Interviewer: The target is a DUF7828 domain-containing protein from Enterobacterales, possibly just one domain of it: MKQKPVKNALIMFGSAYLVNAEEISPIFGKFYCFYCTSPMIYVCANESQKEHFVHDLTALTYQAADICPYLMPD

The starting minibinder is: GLEELPLRVTFSYDPENGKLSAVILLFREGELDPVRSYSLKLKSPSAIEELRARFGGKTKRIFRNGNMIAEQGDATKTLAEVEAIIEDVLAQ

The predicted pose of the binder on its target:
Amino acid sequence: MKQKPVKNALIMFGSAYLVNAEEISPIFGKFYCFYCTSPMIYVCANESQKEHFVHDLTALTYQAADICPYLMPD
Amino acid sequence: GLEELPLRVTFSYDPENGKLSAVILLFREGELDPVRSYSLKLKSPSAIEELRARFGGKTKRIFRNGNMIAEQGDATKTLAEVEAIIEDVLAQ
């Protein structure tokens, strides 16, 4: 399973909010994909990419993999 | 303008607090990232039913560990229509 980096994710803080990885701290802890609701992992900026999210593939379901445009079969 | 925009609505459930919420996301044509979002706190299941009906059409239910954790739908609406729907739903 290959995946594209994602700029935004949902957090649950009394309600669901869309947040940008460049504008949120990773200490918030729990992030979710706005397309498939799968758990997301915050990735700090590096030489190649700005702050972003990636899917936690260990928590991924077949339903999520089927619908999410950020996930691609090998 | 009065342009129609593709949108996605996601009804989310907060399993720790039992609260009802929705996120409406607006997209430009052909873009994966949304250009605008609205976070809604909903008072009751009737607000979700209203929202589902107003943003109508097919929805997908998302499950984790056998529980429904979200429901998602897509629609095309003008910004004015989206804002009017939000006002009505929040009045529920």

None of these binders has been made or tested; all structures and binding effects are predictions.

What happens with R61P and R64Q?

Designer: Binder Arg61 hydrogen-bonds through its backbone to target Gln63, and Arg64, on the same strand, to target Thr37's backbone. The pair is predicted to destabilize the complex. Both bonds disappear, and Gln64 only grazes target Tyr32 and Pro39. Proline lacks a backbone NH, which may contribute.

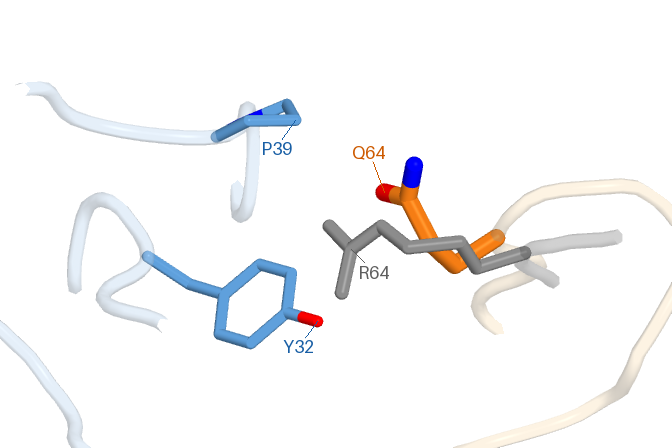
R64Q near target Tyr32 and Pro39, old binder overlaid on the new pose, with the old side chain gray, the new orange and target residues blue. These views use one predicted model apiece and draw its polar contacts as dashes; the text follows the consensus of the predictions, so the two can differ.

Interviewer: And E31Y with D33I?

Designer: In a binder loop, Glu31 brushes target Tyr35 and Asp33 hydrogen-bonds to target Tyr70. The predicted effect is strongly negative. No reliable pose emerges, though isoleucine's side chain cannot make that bond.

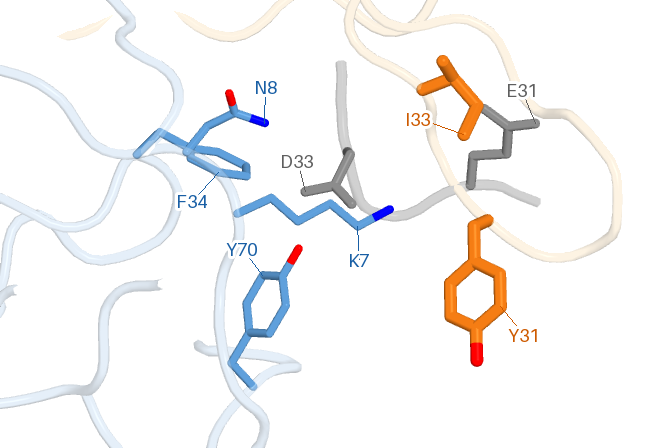
D33I and E31Y overlaid on the earlier pose, near target Lys7, Asn8, Phe34 and Tyr70.

Interviewer: What about K41P and L79R?

Designer: Binder Lys41 rests against target Ser15, while helical Leu79 has no lasting target contact. The prediction is essentially level, so the baseline stays. Pro41 just skims Ser15, suggesting the lysine contact matters little.

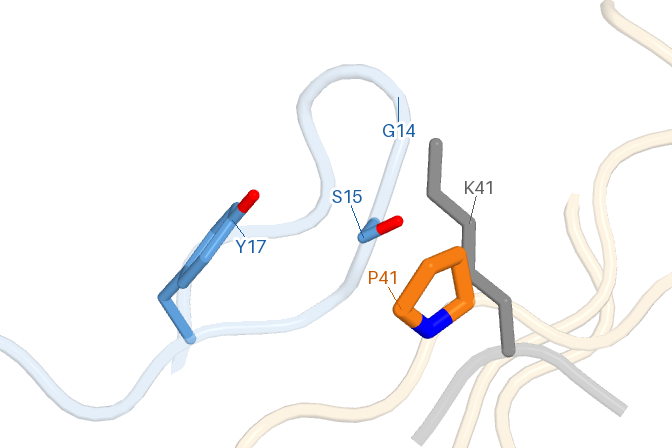
K41P beside target Gly14, Ser15 and Tyr17.

Interviewer: How do S21T and V23F fare?

Designer: On the binder's second strand, Ser21 meets target Ser15, and Val23 meets target Leu10 and Ala16. The variant scores far below the baseline. Its placement is uncertain; perhaps the larger side chains crowd the target's strands.

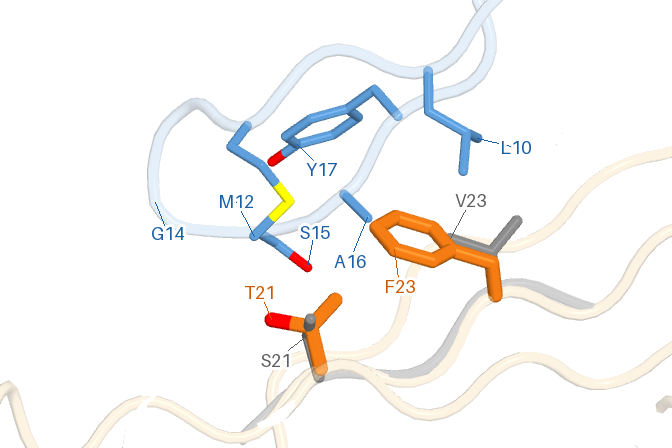
V23F and S21T overlaid on the earlier pose, near target Leu10, Ser15 and Ala16.

Interviewer: Take L25F with I62L.

Designer: Binder Leu25 lies against target Leu18 and Phe34, and Ile62 against target Thr37. These swaps are expected to hurt badly. No convincing pose results. Both remain hydrophobic, so shape is the likely problem.

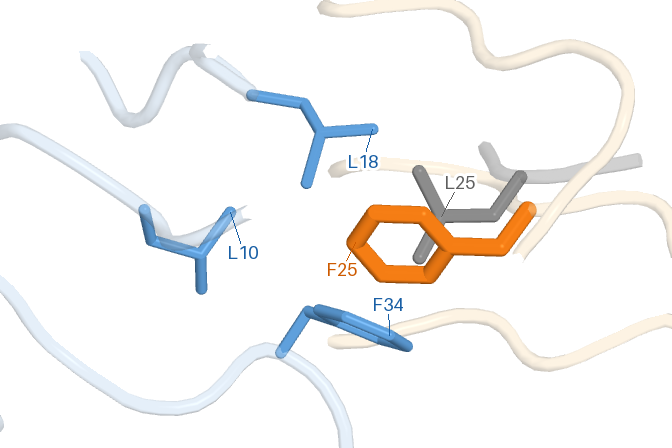
L25F among target Leu10, Leu18 and Phe34.

Interviewer: And S37W with K41L?

Designer: On the binder's third strand, Ser37 touches target Leu18 and Lys41 touches target Ser15. This comes out behind in the prediction. Trp37 still meets Leu18, while Leu41 hardly reaches Ser15. Tryptophan's bulk apparently finds no new partner.

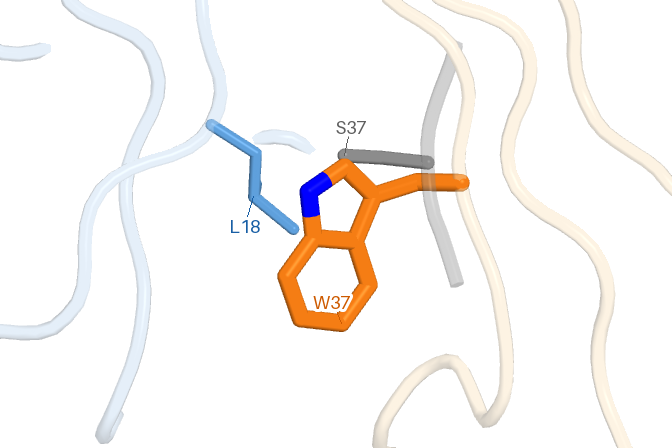
S37W beside target Leu18.

Interviewer: What do S37N and S39A do?

Designer: Binder Ser37 adjoins target Leu18; Ser39 hydrogen-bonds to target Ala16's backbone and leans on target Tyr17. The predicted effect is negative. Asn37 keeps its contact, but Ala39 only grazes its partners, so the missing hydroxyl is a plausible cause.

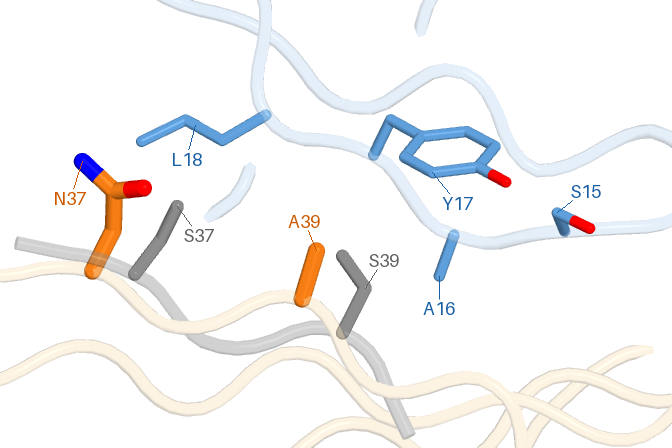
S39A and S37N along target Ser15, Ala16, Tyr17 and Leu18.

Interviewer: How about L40I and R64K?

Designer: Binder Leu40 brushes target Ser15, and Arg64 bonds to target Thr37's backbone. The pair scores below the baseline. Ile40 loses touch, and Lys64 merely skims target Tyr32. Positive charge alone seems insufficient to keep arginine's bond.

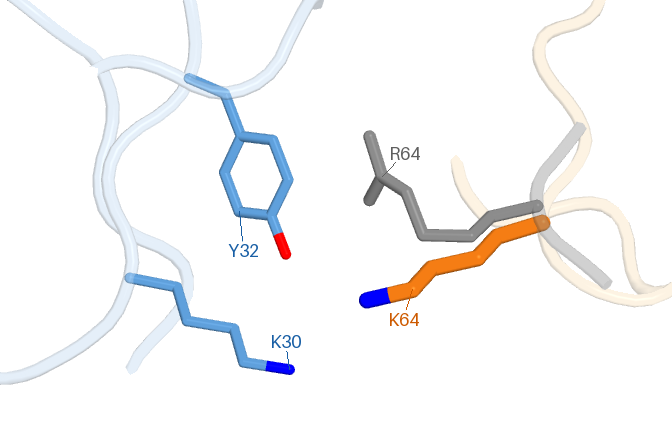
R64K near target Lys30 and Tyr32, old binder overlaid on the new pose.

Interviewer: What about D14M with Q72A?

Designer: Binder Asp14 has no regular partner, while Gln72 hydrogen-bonds to the backbone of target Phe34 and Tyr35. The swaps are expected to hurt. Met14 reaches target Met12 and Thr37, and binder Arg8 bonds to Tyr35, but the bonds from Gln72 and binder Arg64 vanish. The losses may outweigh the gains.

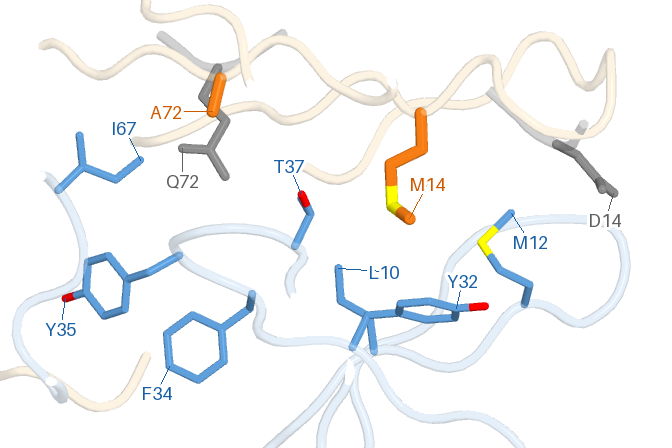
Q72A and D14M with target Met12, Phe34, Tyr35 and Thr37.

Interviewer: And I24V with Q72E?

Designer: Binder Ile24 makes no lasting target contact; Gln72 holds those same backbone bonds. The pair is predicted to stabilize the complex and becomes the baseline. Neither new residue engages the target steadily, but the pose shifts. Binder Phe63 settles against target Cys36 and Ile67, and binder Asn65's backbone bonds to target Thr37. Binder Arg8's packing and Arg64's bond are lost. The new seating probably compensates, though neither swap can be credited alone.

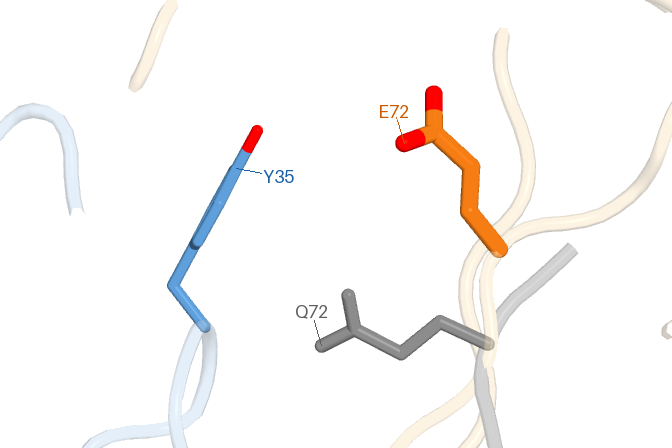
Q72E near target Tyr35, old binder overlaid on the new pose.

Interviewer: From there, what do V23Y and S39F do?

Designer: Binder Val23 nestles against target Leu10, Ala16 and Tyr17, and Ser39 bonds to Ala16's backbone. The variant comes out far behind in the prediction. It finds no dependable pose, possibly because aromatic rings overfill this close approach.

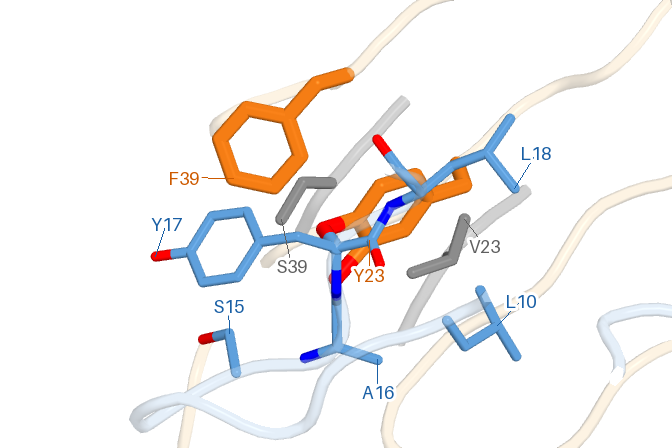
V23Y and S39F near target Leu10, Ala16, Tyr17 and Leu18.

Interviewer: Take A22N with L25A.

Designer: Binder Ala22 grazes target Ala16, and Leu25 covers target Leu18 and Phe34. The predicted effect is negative. Asn22 bonds to Ala16's backbone as the pose moves, but binder Ser21 loses its own bond there. Ala25 keeps only Phe34, suggesting it underfills this hydrophobic patch.

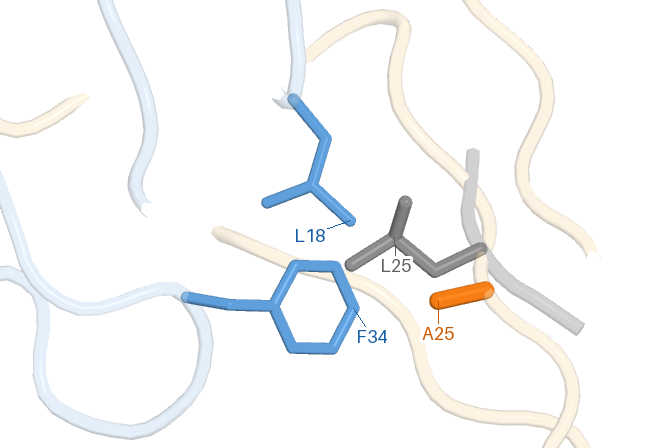
L25A beside target Leu18 and Phe34.

Interviewer: How do S21E and D33H fare?

Designer: Binder Ser21 touches target Ser15 and bonds to target Ala16's backbone; Asp33 bonds to target Tyr70. They are predicted to destabilize the complex severely. The pose is unresolved, but glutamate may be too long for serine's spot, and histidine removes the loop residue's negative charge.

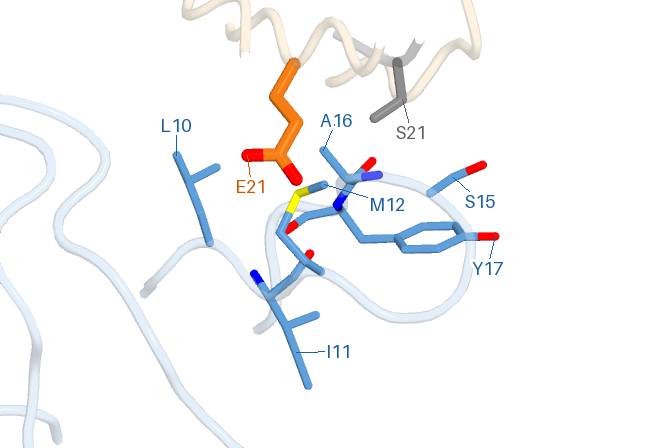
S21E overlaid on the earlier pose, near target Met12, Ser15 and Ala16.

Interviewer: And D14N with D33N?

Designer: Binder Asp14 now touches target Met12, and Asp33 bonds to target Tyr70. This scores far below the baseline. Asn33 keeps that bond, but Asn14 scarcely reaches Met12, and binder Ser21, Leu32 and Asn65 lose hydrogen bonds. Charge may matter, particularly with target Lys7 near binder position 33.

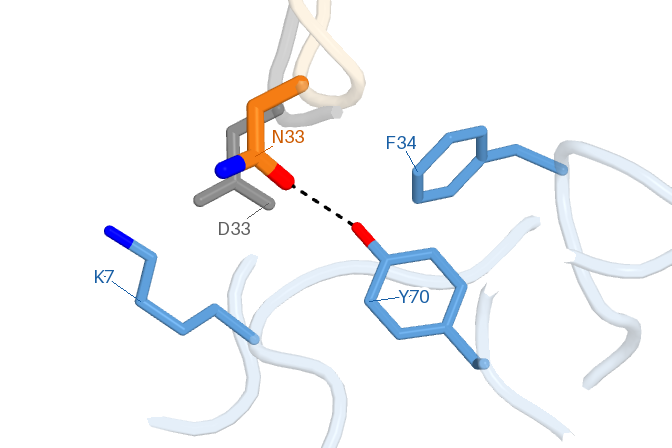
D33N near target Lys7, Phe34 and Tyr70.

Interviewer: What about A22R and F63Y?

Designer: Binder Ala22 brushes target Ala16, while Phe63 sits against target Cys36, Gln63 and Ile67. The pair is expected to hurt greatly. With no trustworthy pose, either arginine's bulk or tyrosine's added hydroxyl could be responsible.

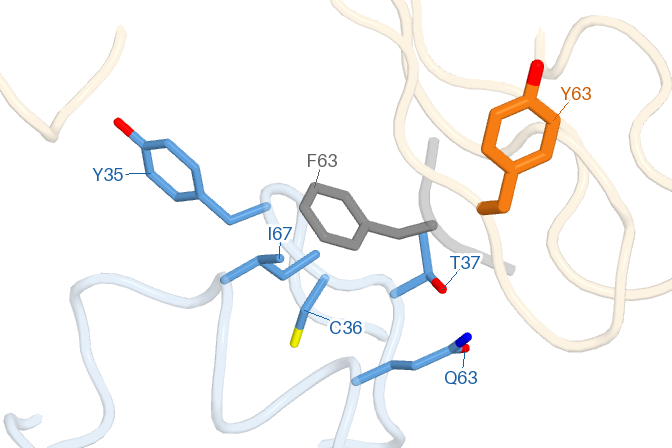
F63Y among target Cys36, Gln63 and Ile67.

Interviewer: And L25E with L32Q?

Designer: Binder Leu25 contacts target Leu18 and Phe34. Loop residue Leu32 lies on target Pro69 and Tyr70, its backbone bonding to the latter. The predicted effect is sharply negative. No clear pose forms, probably because polar groups now face hydrophobic surfaces.

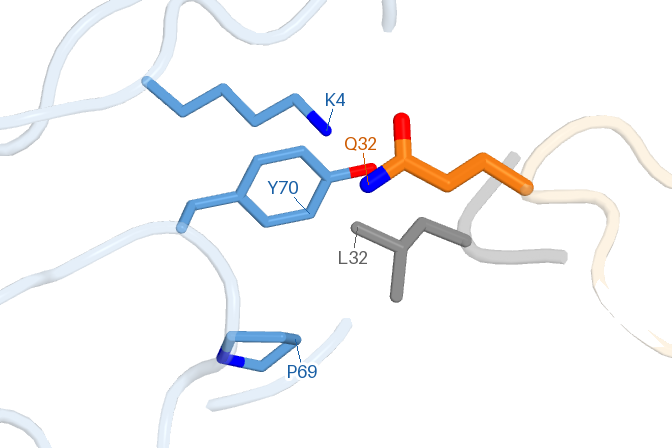
L32Q overlaid on the earlier pose, near target Lys4, Pro69 and Tyr70.

Interviewer: What do N65G and E72W do?

Designer: Binder Asn65 touches and hydrogen-bonds to target Thr37 and Ser38; Glu72 has no steady partner. The variant comes out behind in the prediction. Trp72 stacks against target Tyr35 and bonds to its backbone, but Gly65 disengages and binder Ser21 loses its bond. Glycine may loosen the strand.

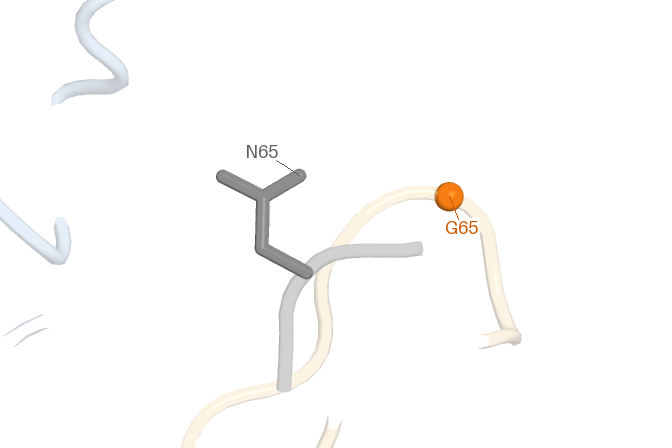
N65G, old binder overlaid on the new pose, with no target residue close enough to draw.

Interviewer: How about P6R with K41P?

Designer: Binder Pro6, on the first strand, has no lasting target contact, and Lys41 rests on target Ser15. The pair scores above the baseline and replaces it. Arg6 stays unengaged and Pro41 skims Ser15. However, binder Arg8 now packs against target Tyr35 and bonds to its backbone, and binder Thr10 meets target Leu10. Binder Asp14 lets go of target Met12, and Asn65 of target Ser38. Removing proline may help the first strand settle, but that is not isolated.

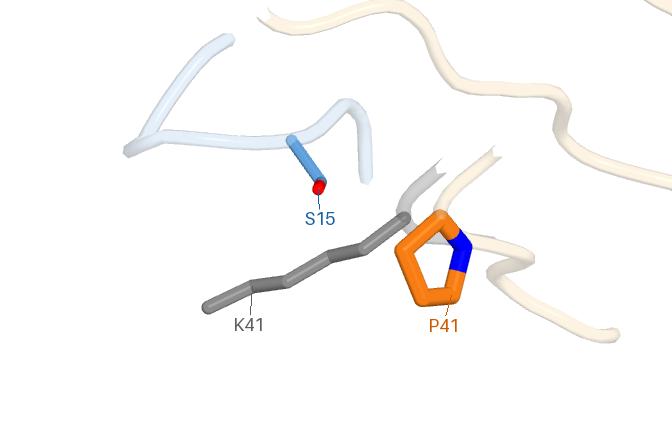
K41P beside target Ser15.

Interviewer: And T10V with D33E?

Designer: Binder Thr10 touches target Leu10, and Asp33 bonds to target Tyr70. The swaps are expected to help, and both are kept. Val10 adds target Phe34, trading a hydroxyl for a methyl against a nonpolar surface. Glu33 retains Tyr70, bonds to target Asn8 and Lys7's backbone, and packs against Lys7 and Phe34. It likely benefits from longer reach with unchanged charge. Binder Asn65 loses its packing and backbone bond with target Thr37.

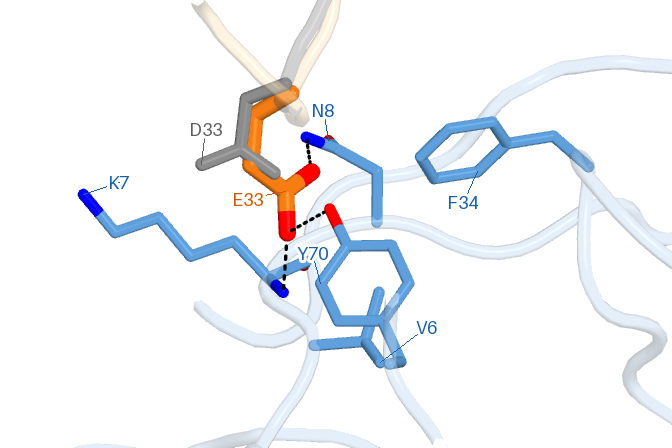
D33E among target Lys7, Asn8, Phe34 and Tyr70.

Interviewer: Which design is best overall?

Designer: The one carrying P6R, T10V, I24V, D33E, K41P and Q72E. It scores far above the start, with a confidently predicted interface: GLEELRLRVVFSYDPENGKLSAVVLLFREGELEPVRSYSLPLKSPSAIEELRARFGGKTKRIFRNGNMIAEEGDATKTLAEVEAIIEDVLAQ

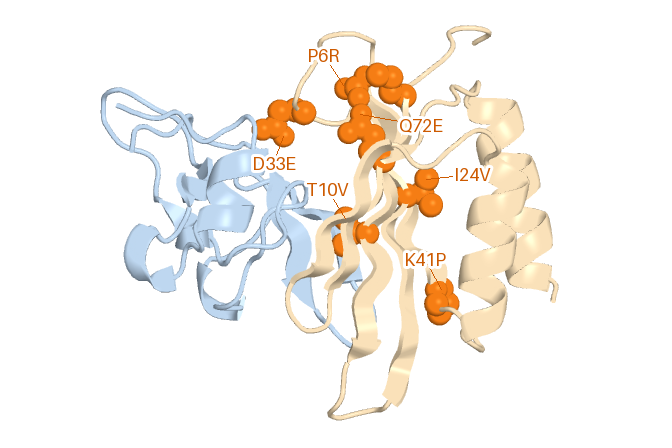
The final complex, target pale blue and binder pale orange, with changed side chains as orange spheres.

Interviewer: What does this target want from a binder?

Designer: The predictions favor moderately sized hydrophobic side chains, binder Val10, Val23 and Leu25, over target Leu10, Leu18 and Phe34. Small serines at binder positions 21 and 39 bond to target Ala16's backbone. The binder loop suits leucine at 32 against target Pro69 and Tyr70, and glutamate at 33 reaching target Lys7, Asn8 and Tyr70. Binder Phe63 covers target Cys36 and Ile67, Arg8 and Glu72 bond to target Tyr35, and Asn65 bonds to target Thr37.

The predictions disfavor aromatics at binder positions 23, 25 and 39, polar replacements for Leu25 and Leu32, and losing the acid at 33. Since the swaps come in pairs, each single-position preference remains an inference.